# Substitutions in an antibody Fv modelled against Cas2

The starting design is an antibody Fv that sits across helices and a neighboring strand of the CRISPR-associated endoribonuclease Cas2.

Starting Fv: VH: EVQLVQSGAEVKKPGESLKISCKGSGYSFTDNWFGWVRQMPGKGLEWMGIISPDVSATRYSPSFQGQVTISADKSITTAYLQWSSLKASDTAMYYCARDYDTEDDKIVWLWGQGTLVTVSS VL: DIVMTQTPLSSPVTLGQPASISCRSSQSLYQVGFGNILSWLQQRPGQPPRLLIYEGSNRYSGVPDRFSGSGAGTDFTLKISRVEAEDVGVYYCMQRINTPFTFGGGTKVEIK

Target: MIDLLVCYDVKTETEAGRRRLRRVAKICVAHGQRVQNSVFEVGVTDVQLLQLREKLLNAMDVTEDSIRIYRLRQPREKFVEAHGVDKYMDFSEPLIL

This is the structural model for those sequences.
């Protein structure tokens, strides 16, 4: 399993942009946990990473939007600090697909 | 029109296996989810999990992880909920629900008719 | 998990009078860019759930305008302006901002 941080910035000034945001968020929710508005922590296999990337690229507008995918060092609990009101969810349930 | 049709009611004994189905009809978008929801007699709704058939990605509620198997056959737009060994406490109504895109591109969750599963000796 | 707390548990209402159902979430359901990821469902006796309100305040197609949703963030309300006999049933709030998706405990509306 590969731990990722997926960050997106989708322009929402138009209805088309708002539709893209909904689709990008839907894709991310299927693979992981939302940790901030446009930030997800996901666990994937090598094959699922390829599929995730393909879906995100098809959903975004490369001329208006930005998506960044970072690979996180494992175990996630040791290398991620979380502070403040919205605590991270328990990641004891990885996707096993 | 988009519809979800679930398999018929089941009467089973403890220890038996079971696989129930939910078939979607109508236009299906890529990355449409099927979700499963349990309702025990006289109780509220409990989300069991979802599957995205295109990538076979499945997410389970912690309460149901390892208790059931969610699967799909995208060639016939059908999702499945499966037990390897039923318990009397599995007696419940089981609903499937599906993502449906509205004409204004809002995503909503529409519900099947339910499958009653009764497990008794 | 996001905890969804509904009040009241039971709402006996005189026919033609208003009903109000509250739902509070343990975390904000607001998504920047498109609003609150909160739905209201109705379950009539012996029937499957059906969608009434999505994204906090939008009525789904075919839902009578006596149903309205309001609120934001963590506090949401479903109102029925004039309860009719067909409105008897259990009402649930539901969040879909993050997995596991969670429901409120339900509010039973009945005619007294």
């Amino acid at each position: 399993m590969i731990d990722l941080l997926v960050c997106y910035d989708v322009k929402t000034e138009t209805e088309a942009g708002r539709r893209r945001l909904r689709r990008v968020a839907k894709i991310c929710v299927a693979h992981g946990q939302r940790v901030q508005n446009s930030v997800f922590e996901v666990g994937v296999t090598d094959v699922q990473l390829l599929q995730l990337r393909e879906k995100l690229l098809n959903a975004m507008d490369v001329t208006e939007d930005s998506i960044r995918i970072y690979r996180l060092r494992q175990p996630r609990e040791k290398f991620v600090e979380a502070h403040g009101v919205d605590k991270y969810m328990d990641f004891s349930e990885p996707l096993i697909l | 029109e988009v519809q979800l049709v679930q398999s018929g009611a089941e009467v089973k004994k403890p220890g038996e296996s079971l696989k129930i189905s939910c078939k979607g009809s109508g236009y299906s978008f890529t990355d449409n989810w099927f979700g499963w929801v349990r309702q025990m007699p006289g109780k509220g709704l409990e989300w069991m999990g979802i599957i995205s058939p295109d990538v076979s990605a499945t997410r389970y509620s912690p309460s149901f992880q390892g208790q059931v198997t969610i699967s799909a056959d995208k060639s016939i737009t059908t999702a499945y909920l499966q037990w390897s060994s039923l318990k009397a406490s599995d007696t419940a109504m089981y609903y499937c629900a599906r993502d449906y895109d509205t004409e204004d591109d809002k995503i909503v969750w529409l519900w099947g008719q339910g499958t009653l599963v009764t497990v008794s000796s | 998990d996001i905890v969804m707390t509904q009040t009241p548990l039971s709402s006996p209402v005189t026919l033609g009078q208003p009903a109000s159902i509250s739902c509070r979430s343990s975390q904000s359901l607001y998504q920047v860019g498109f609003g609150n990821i909160l739905s209201w469902l109705q379950q009539r006796p012996g029937q499957p759930p059906r969608l009434l309100i999505y994204e906090g305040s939008n009525r789904y197609s075919g839902v009578p305008d006596r149903f309205s949703g309001s609120g934001a963030g963590t506090d949401f309300t479903l109102k029925i302006s004039r309860v009719e006999a067909e409105d008897v049933g259990v009402y649930y709030c539901m969040q879909r901002i993050n997995t596991p998706f969670t429901f409120g405990g339900g509010t039973k509306v009945e005619i007294k």

All structures and outcomes here come from calculations on the interface, with nothing measured experimentally. Binder residues carry H: or L: for the heavy or light chain, target residues have no prefix, and numbering is sequential along each chain.

H:D105, L:E55, H:D99 and H:D54 form salt bridges with R19, R22, K26 and K55, respectively. CDR-L3 hydrogen-bonds to the strand at Q33 and R34, while CDR-L1 reaches L21, R22 and N37. Each trial is compared with the parent, meaning the best design so far.

## Trial 1: L:P100K

L:P100 in CDR-L3 only grazes Q33. Lysine is computed to be unfavorable, so proline stays. The variant cannot be placed reliably, but proline's rigidity may support the neighbors that engage the strand.

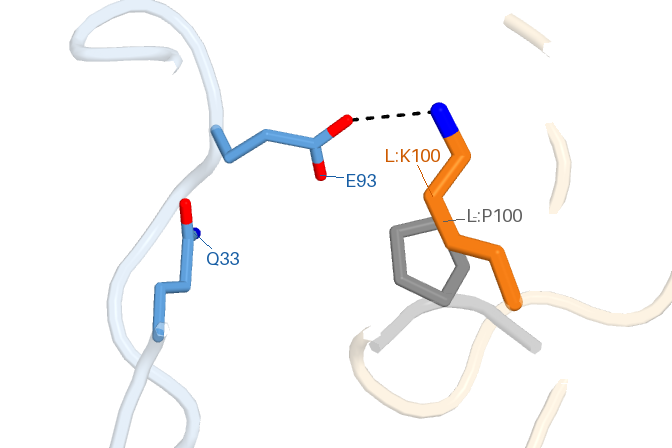
L:P100K near Q33 and E93, with the old side chain gray, the new one orange and target residues blue. Here and below, any dashes link polar atoms that lie close in one sampled model; the text follows the consensus of the predictions, so the two can differ.

## Trial 2: L:N98Q

L:N98 in CDR-L3 lies against Q33 and R34, hydrogen-bonding to Q33 and the R34 backbone. Glutamine comes out far behind in the prediction. No dependable pose emerges, though an extra methylene could push the amide out of register with its partners.

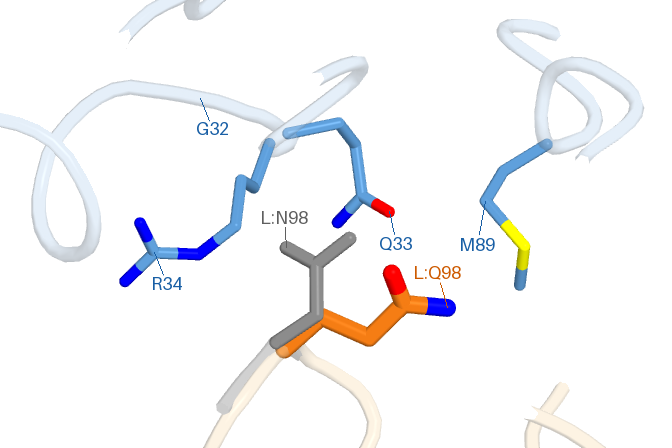
L:N98Q laid onto the parent's pose, beside G32, Q33 and R34.

## Trial 3: H:D54G

H:D54 in CDR-H2 rests against K55 and forms a salt bridge with it. Glycine is disfavored by the calculation. Its contacts are uncertain, but losing the charge and loosening the loop are both plausible costs.

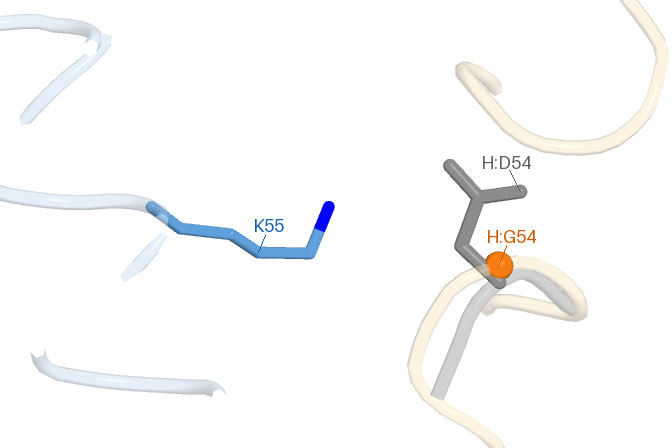
H:D54G laid onto the parent's pose, beside K55.

## Trial 4: L:V32P

L:V32 in CDR-L1 contacts N37. Proline is predicted to stabilize the complex and is carried forward. It keeps that contact, while neighboring L:Q31 gains a hydrogen bond to N37 and packing against R34, and L:N98 loses its packing with Q33. Proline restricts the backbone, which may hold L:Q31 in a useful position.

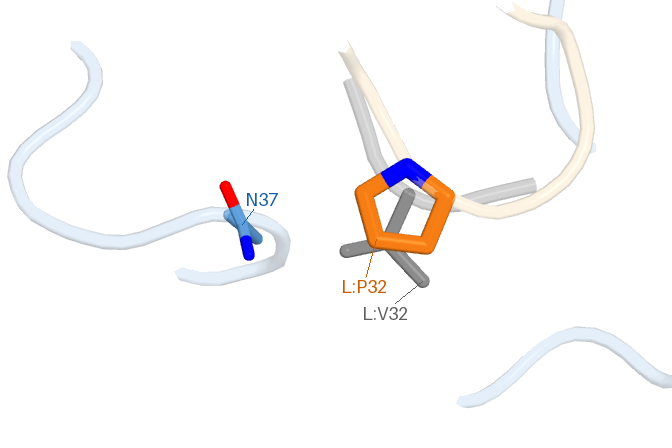
L:V32P next to N37.

## Trial 5: L:P100W

In the new parent, L:P100 just brushes M89. Tryptophan comes out behind in the prediction, with no trustworthy placement. Since both a charged and an aromatic replacement fall short, proline's contribution is probably to loop shape.

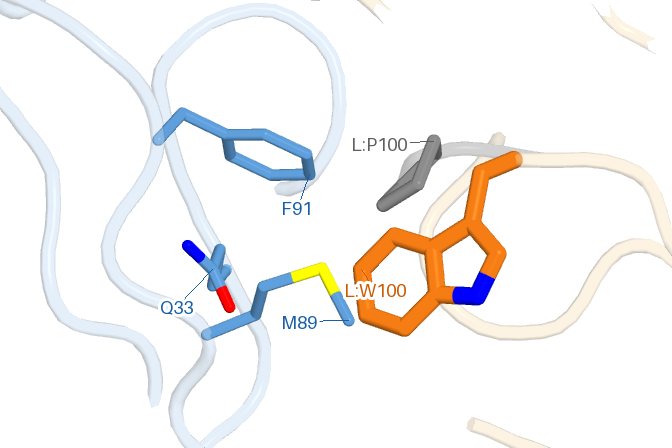
L:P100W with Q33, M89 and F91.

## Trial 6: H:D54S and L:N98Q

H:D54 now only skims Q51 and K55, while L:N98 contacts R34 and hydrogen-bonds to its backbone. The pair is predicted to be very damaging. The pose is unresolved. L:N98Q could account for the loss, given its effect alone, but the serine's share is unknown.

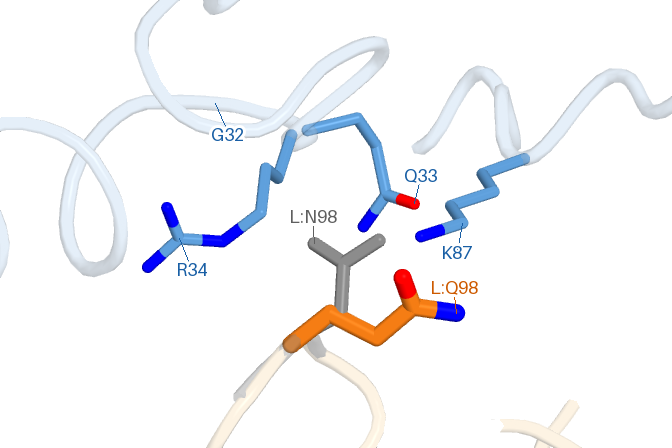
L:N98Q from the double variant, laid onto the parent's pose near Q33, R34 and K87.

## Trial 7: L:F34I

L:F34 in CDR-L1 covers the helical residues L21, R22 and A25. Isoleucine is strongly favored by the calculation and joins the parent.

It retains L21 and R22 but gives up A25. Across the interface, H:S52 gains packing and a hydrogen bond with H31, and H:V55 reaches Q48. A salt bridge from H:D31 to K55 and the contact of H:R59 with A30 disappear. The smaller hydrophobic side chain may let the whole Fv settle more snugly.

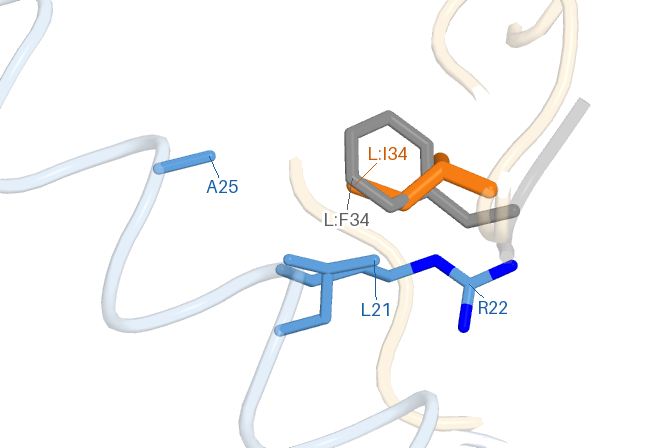
L:F34I against L21, R22 and A25.

## Trial 8: H:W33F

H:W33 in CDR-H1 leans on A30. Phenylalanine is computed to be highly unfavorable, and the parent stands. The Fv adopts a different pose, with the new ring against T12, R18 and L21. In this background, tryptophan's bulk may help maintain the original orientation.

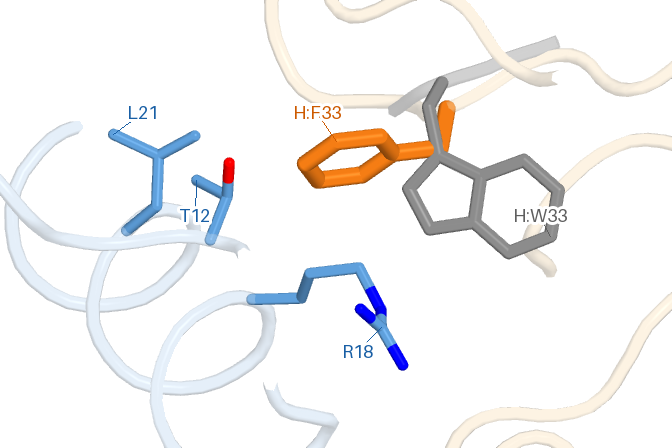
H:W33F near T12, R18 and L21, with the parent laid onto the new pose.

## Trial 9: H:W33F and L:I97F

H:W33 again starts against A30, while L:I97 in CDR-L3 contacts R34 and hydrogen-bonds to it through its own backbone. Together the substitutions come out ahead in the prediction, and both are kept.

H:F33 now nestles among K26, I27, A30, H31 and K55, and L:F97 preserves the interactions with R34. The H:D31 backbone gains a hydrogen bond to K26, while H:D101 loses a salt bridge to it. The larger light-chain residue may support a pose that suits the smaller heavy-chain ring. However, L:I97F is not tested alone, so the credit belongs to the pair.

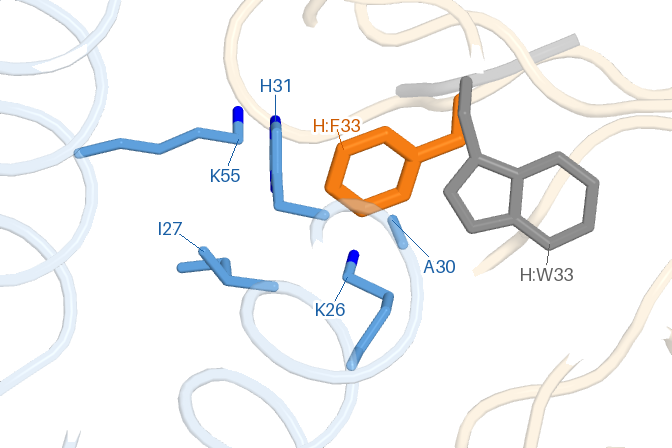
H:W33F among K26, I27, A30, H31 and K55.

## Trial 10: L:F97W

L:F97 engages R34 through packing and a backbone hydrogen bond. Tryptophan is predicted to be tolerated, with essentially no change, so phenylalanine remains.

The indole keeps R34 and adds N37, while L:Q31 reaches L21 and L:I34 reaches R18. These gains may be offset as L:P32 loses N37 and H:D31 loses its hydrogen bond to K26.

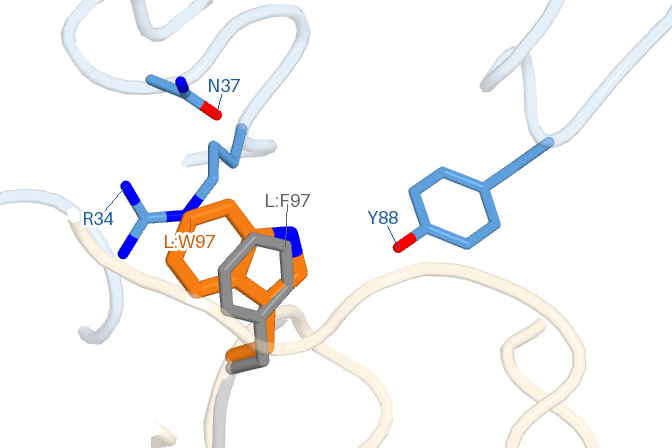
L:F97W with R34, N37 and Y88.

## Trial 11: H:S56N and L:Y30H

The backbone of H:S56 in CDR-H2 hydrogen-bonds to Q48, and L:Y30 in CDR-L1 lightly touches N37. The combination is predicted to destabilize the complex greatly.

The pose shifts, leaving H:N56 grazing N37 and L:H30 without a steady partner. H31 loses its packing with H:F33 and its hydrogen bond with H:S52, and H:I50 leaves A30. Disturbed heavy-chain seating is a likely cause, but either substitution could be responsible.

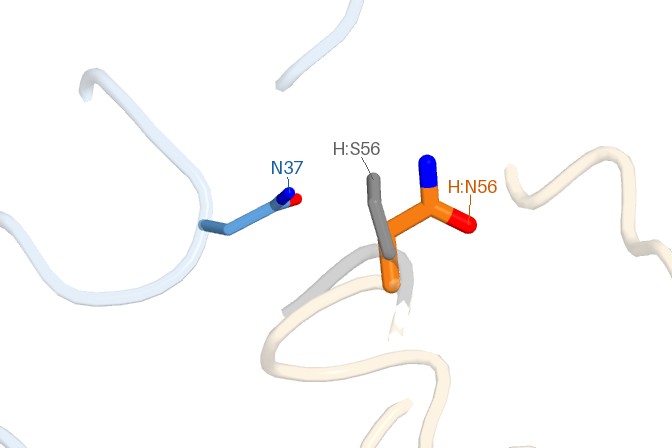
H:S56N near N37, with the parent laid onto the new pose.

## Trial 12: H:S52D

H:S52 in CDR-H2 sits against H31 and hydrogen-bonds to it. The calculation disfavors aspartate. It preserves those interactions and adds a salt bridge to K55, yet H:F33 loses H31 and K55, and H:I50 loses A30. The new charge pair apparently does not repay the lost packing nearby.

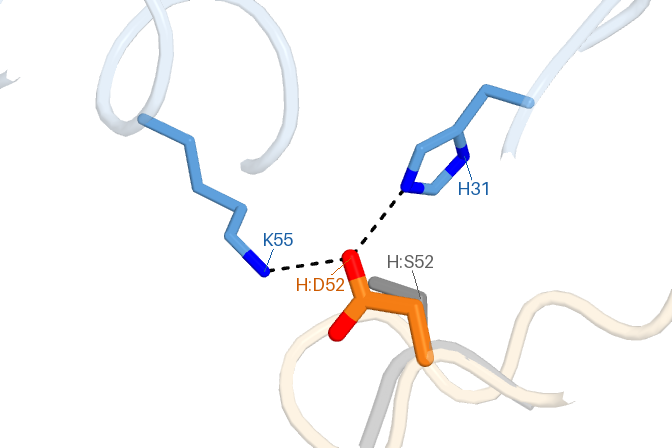
H:S52D beside H31 and K55.

## Trial 13: H:V55L

H:V55 in CDR-H2 fits among H31, Q48, Q51, L52 and K55. Leucine is computed to be unfavorable.

It touches I27, H31 and K55, abandoning Q48, Q51 and L52. Although H:R59 gains A30 and L:Q31 gains L21, H:F33 loses I27, H31 and K55. The longer side chain seems to compete with the ring for the same surface.

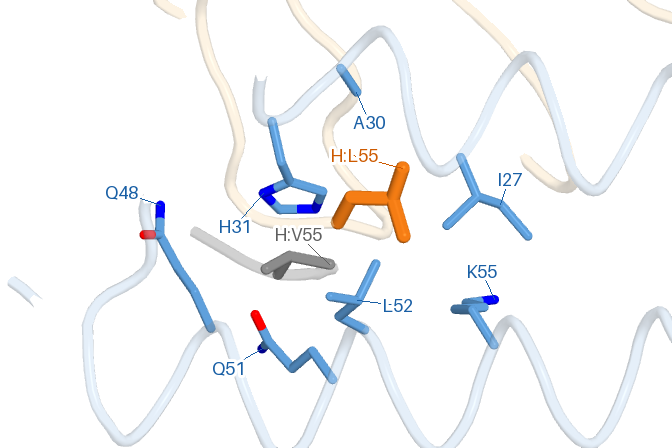
L52, I27, H31, Q48, Q51 and K55 around H:V55L.

## Trial 14: H:R59H and L:Q27E

H:R59 in CDR-H2 hydrogen-bonds to the backbones of V29 and G32 and lies along H31 and G32. L:Q27 in CDR-L1 contacts K87. This variant comes out far behind in the prediction.

In a different pose, H:H59 hydrogen-bonds to T12 and touches E13, while L:E27 has no consistent contact. Histidine may lack the reach to replace arginine, although the effects of the substitutions cannot be separated.

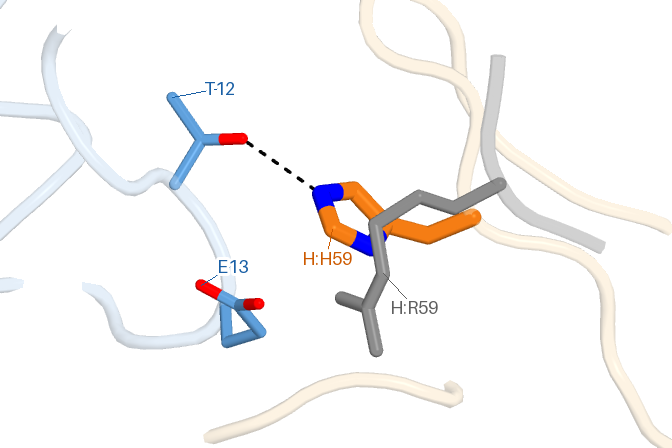
H:R59H near T12 and E13, with the parent laid onto the new pose.

## Trial 15: H:F33L

H:F33 spans K26, I27, A30, H31 and K55. Leucine is predicted to be damaging. It reaches only K26 and A30, suggesting that this patch needs a ring's breadth as well as hydrophobicity.

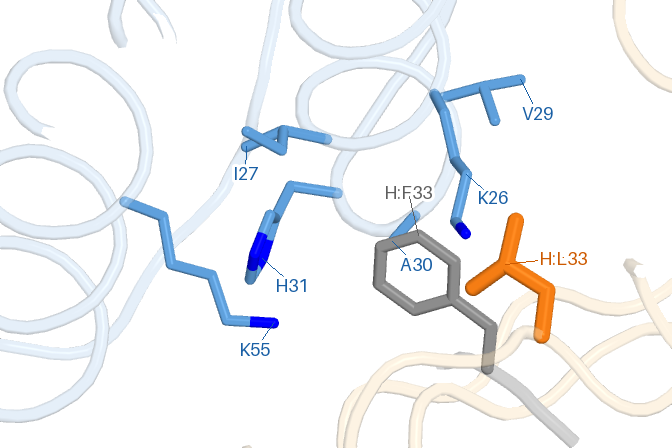
H:F33L with K26, I27, A30, H31 and K55.

## Trial 16: L:T99I

L:T99 in CDR-L3 hydrogen-bonds to Q33 through its own backbone. Isoleucine is strongly disfavored by the calculation.

That bond survives, but the pose shifts. H:I50 leaves A30, and the hydrogen bonds from H:D31 to K26 and from H:R59 to V29 are lost. Replacing the hydroxyl with a larger nonpolar group may lever the heavy chain out of place.

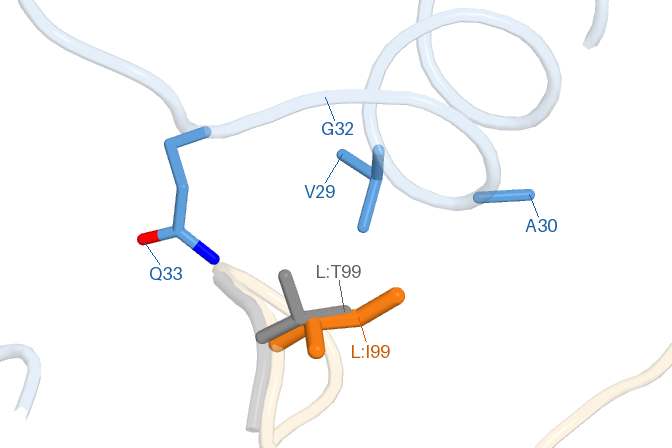
L:T99I with V29, A30, G32 and Q33.

## The final design: H:W33F, L:V32P, L:F34I and L:I97F

The best design is the variant from trial 9. It comes out far ahead of the start in the prediction, and its interface is modelled with confidence.

Final Fv: VH: EVQLVQSGAEVKKPGESLKISCKGSGYSFTDNFFGWVRQMPGKGLEWMGIISPDVSATRYSPSFQGQVTISADKSITTAYLQWSSLKASDTAMYYCARDYDTEDDKIVWLWGQGTLVTVSS VL: DIVMTQTPLSSPVTLGQPASISCRSSQSLYQPGIGNILSWLQQRPGQPPRLLIYEGSNRYSGVPDRFSGSGAGTDFTLKISRVEAEDVGVYYCMQRFNTPFTFGGGTKVEIK

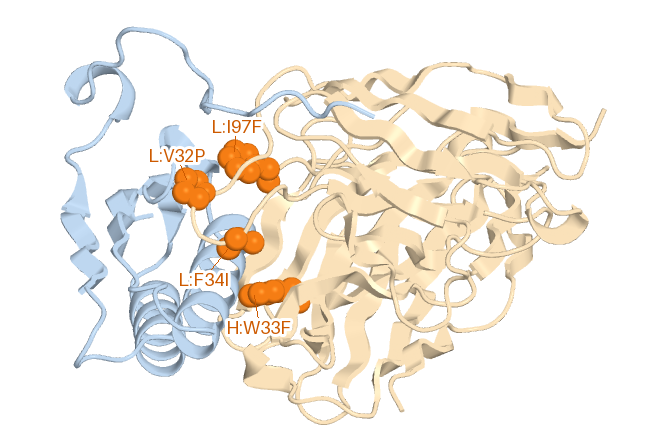
The whole final complex, with the target pale blue, the binder pale orange and side chains that differ from the start as orange spheres.

## What Cas2 wants from a binder

The predictions favor closely fitted hydrophobic residues on the helices: isoleucine at L:34 against L21 and R22, compact valine at H:55, and an aromatic ring at H:33 over A30. Phenylalanine at H:33 is favored only alongside L:I97F, and tryptophan serves about as well as phenylalanine at L:97.

Around this packing, the favored model keeps acidic partners for R19, R22, K26 and K55. Its hydrogen bonds include those from H:S52 to H31, from H:R59 to the target backbone, and from the short polar residues L:N98 and L:T99 to the strand. Prolines are preferred at L:32 and L:100, probably for loop shape.

The calculations argue against enlarging L:N98, L:T99 or H:V55, reducing H:D54 to glycine, or removing the ring at H:33. They also disfavor aspartate at H:52, where an added salt bridge comes with lost packing around A30 and H31.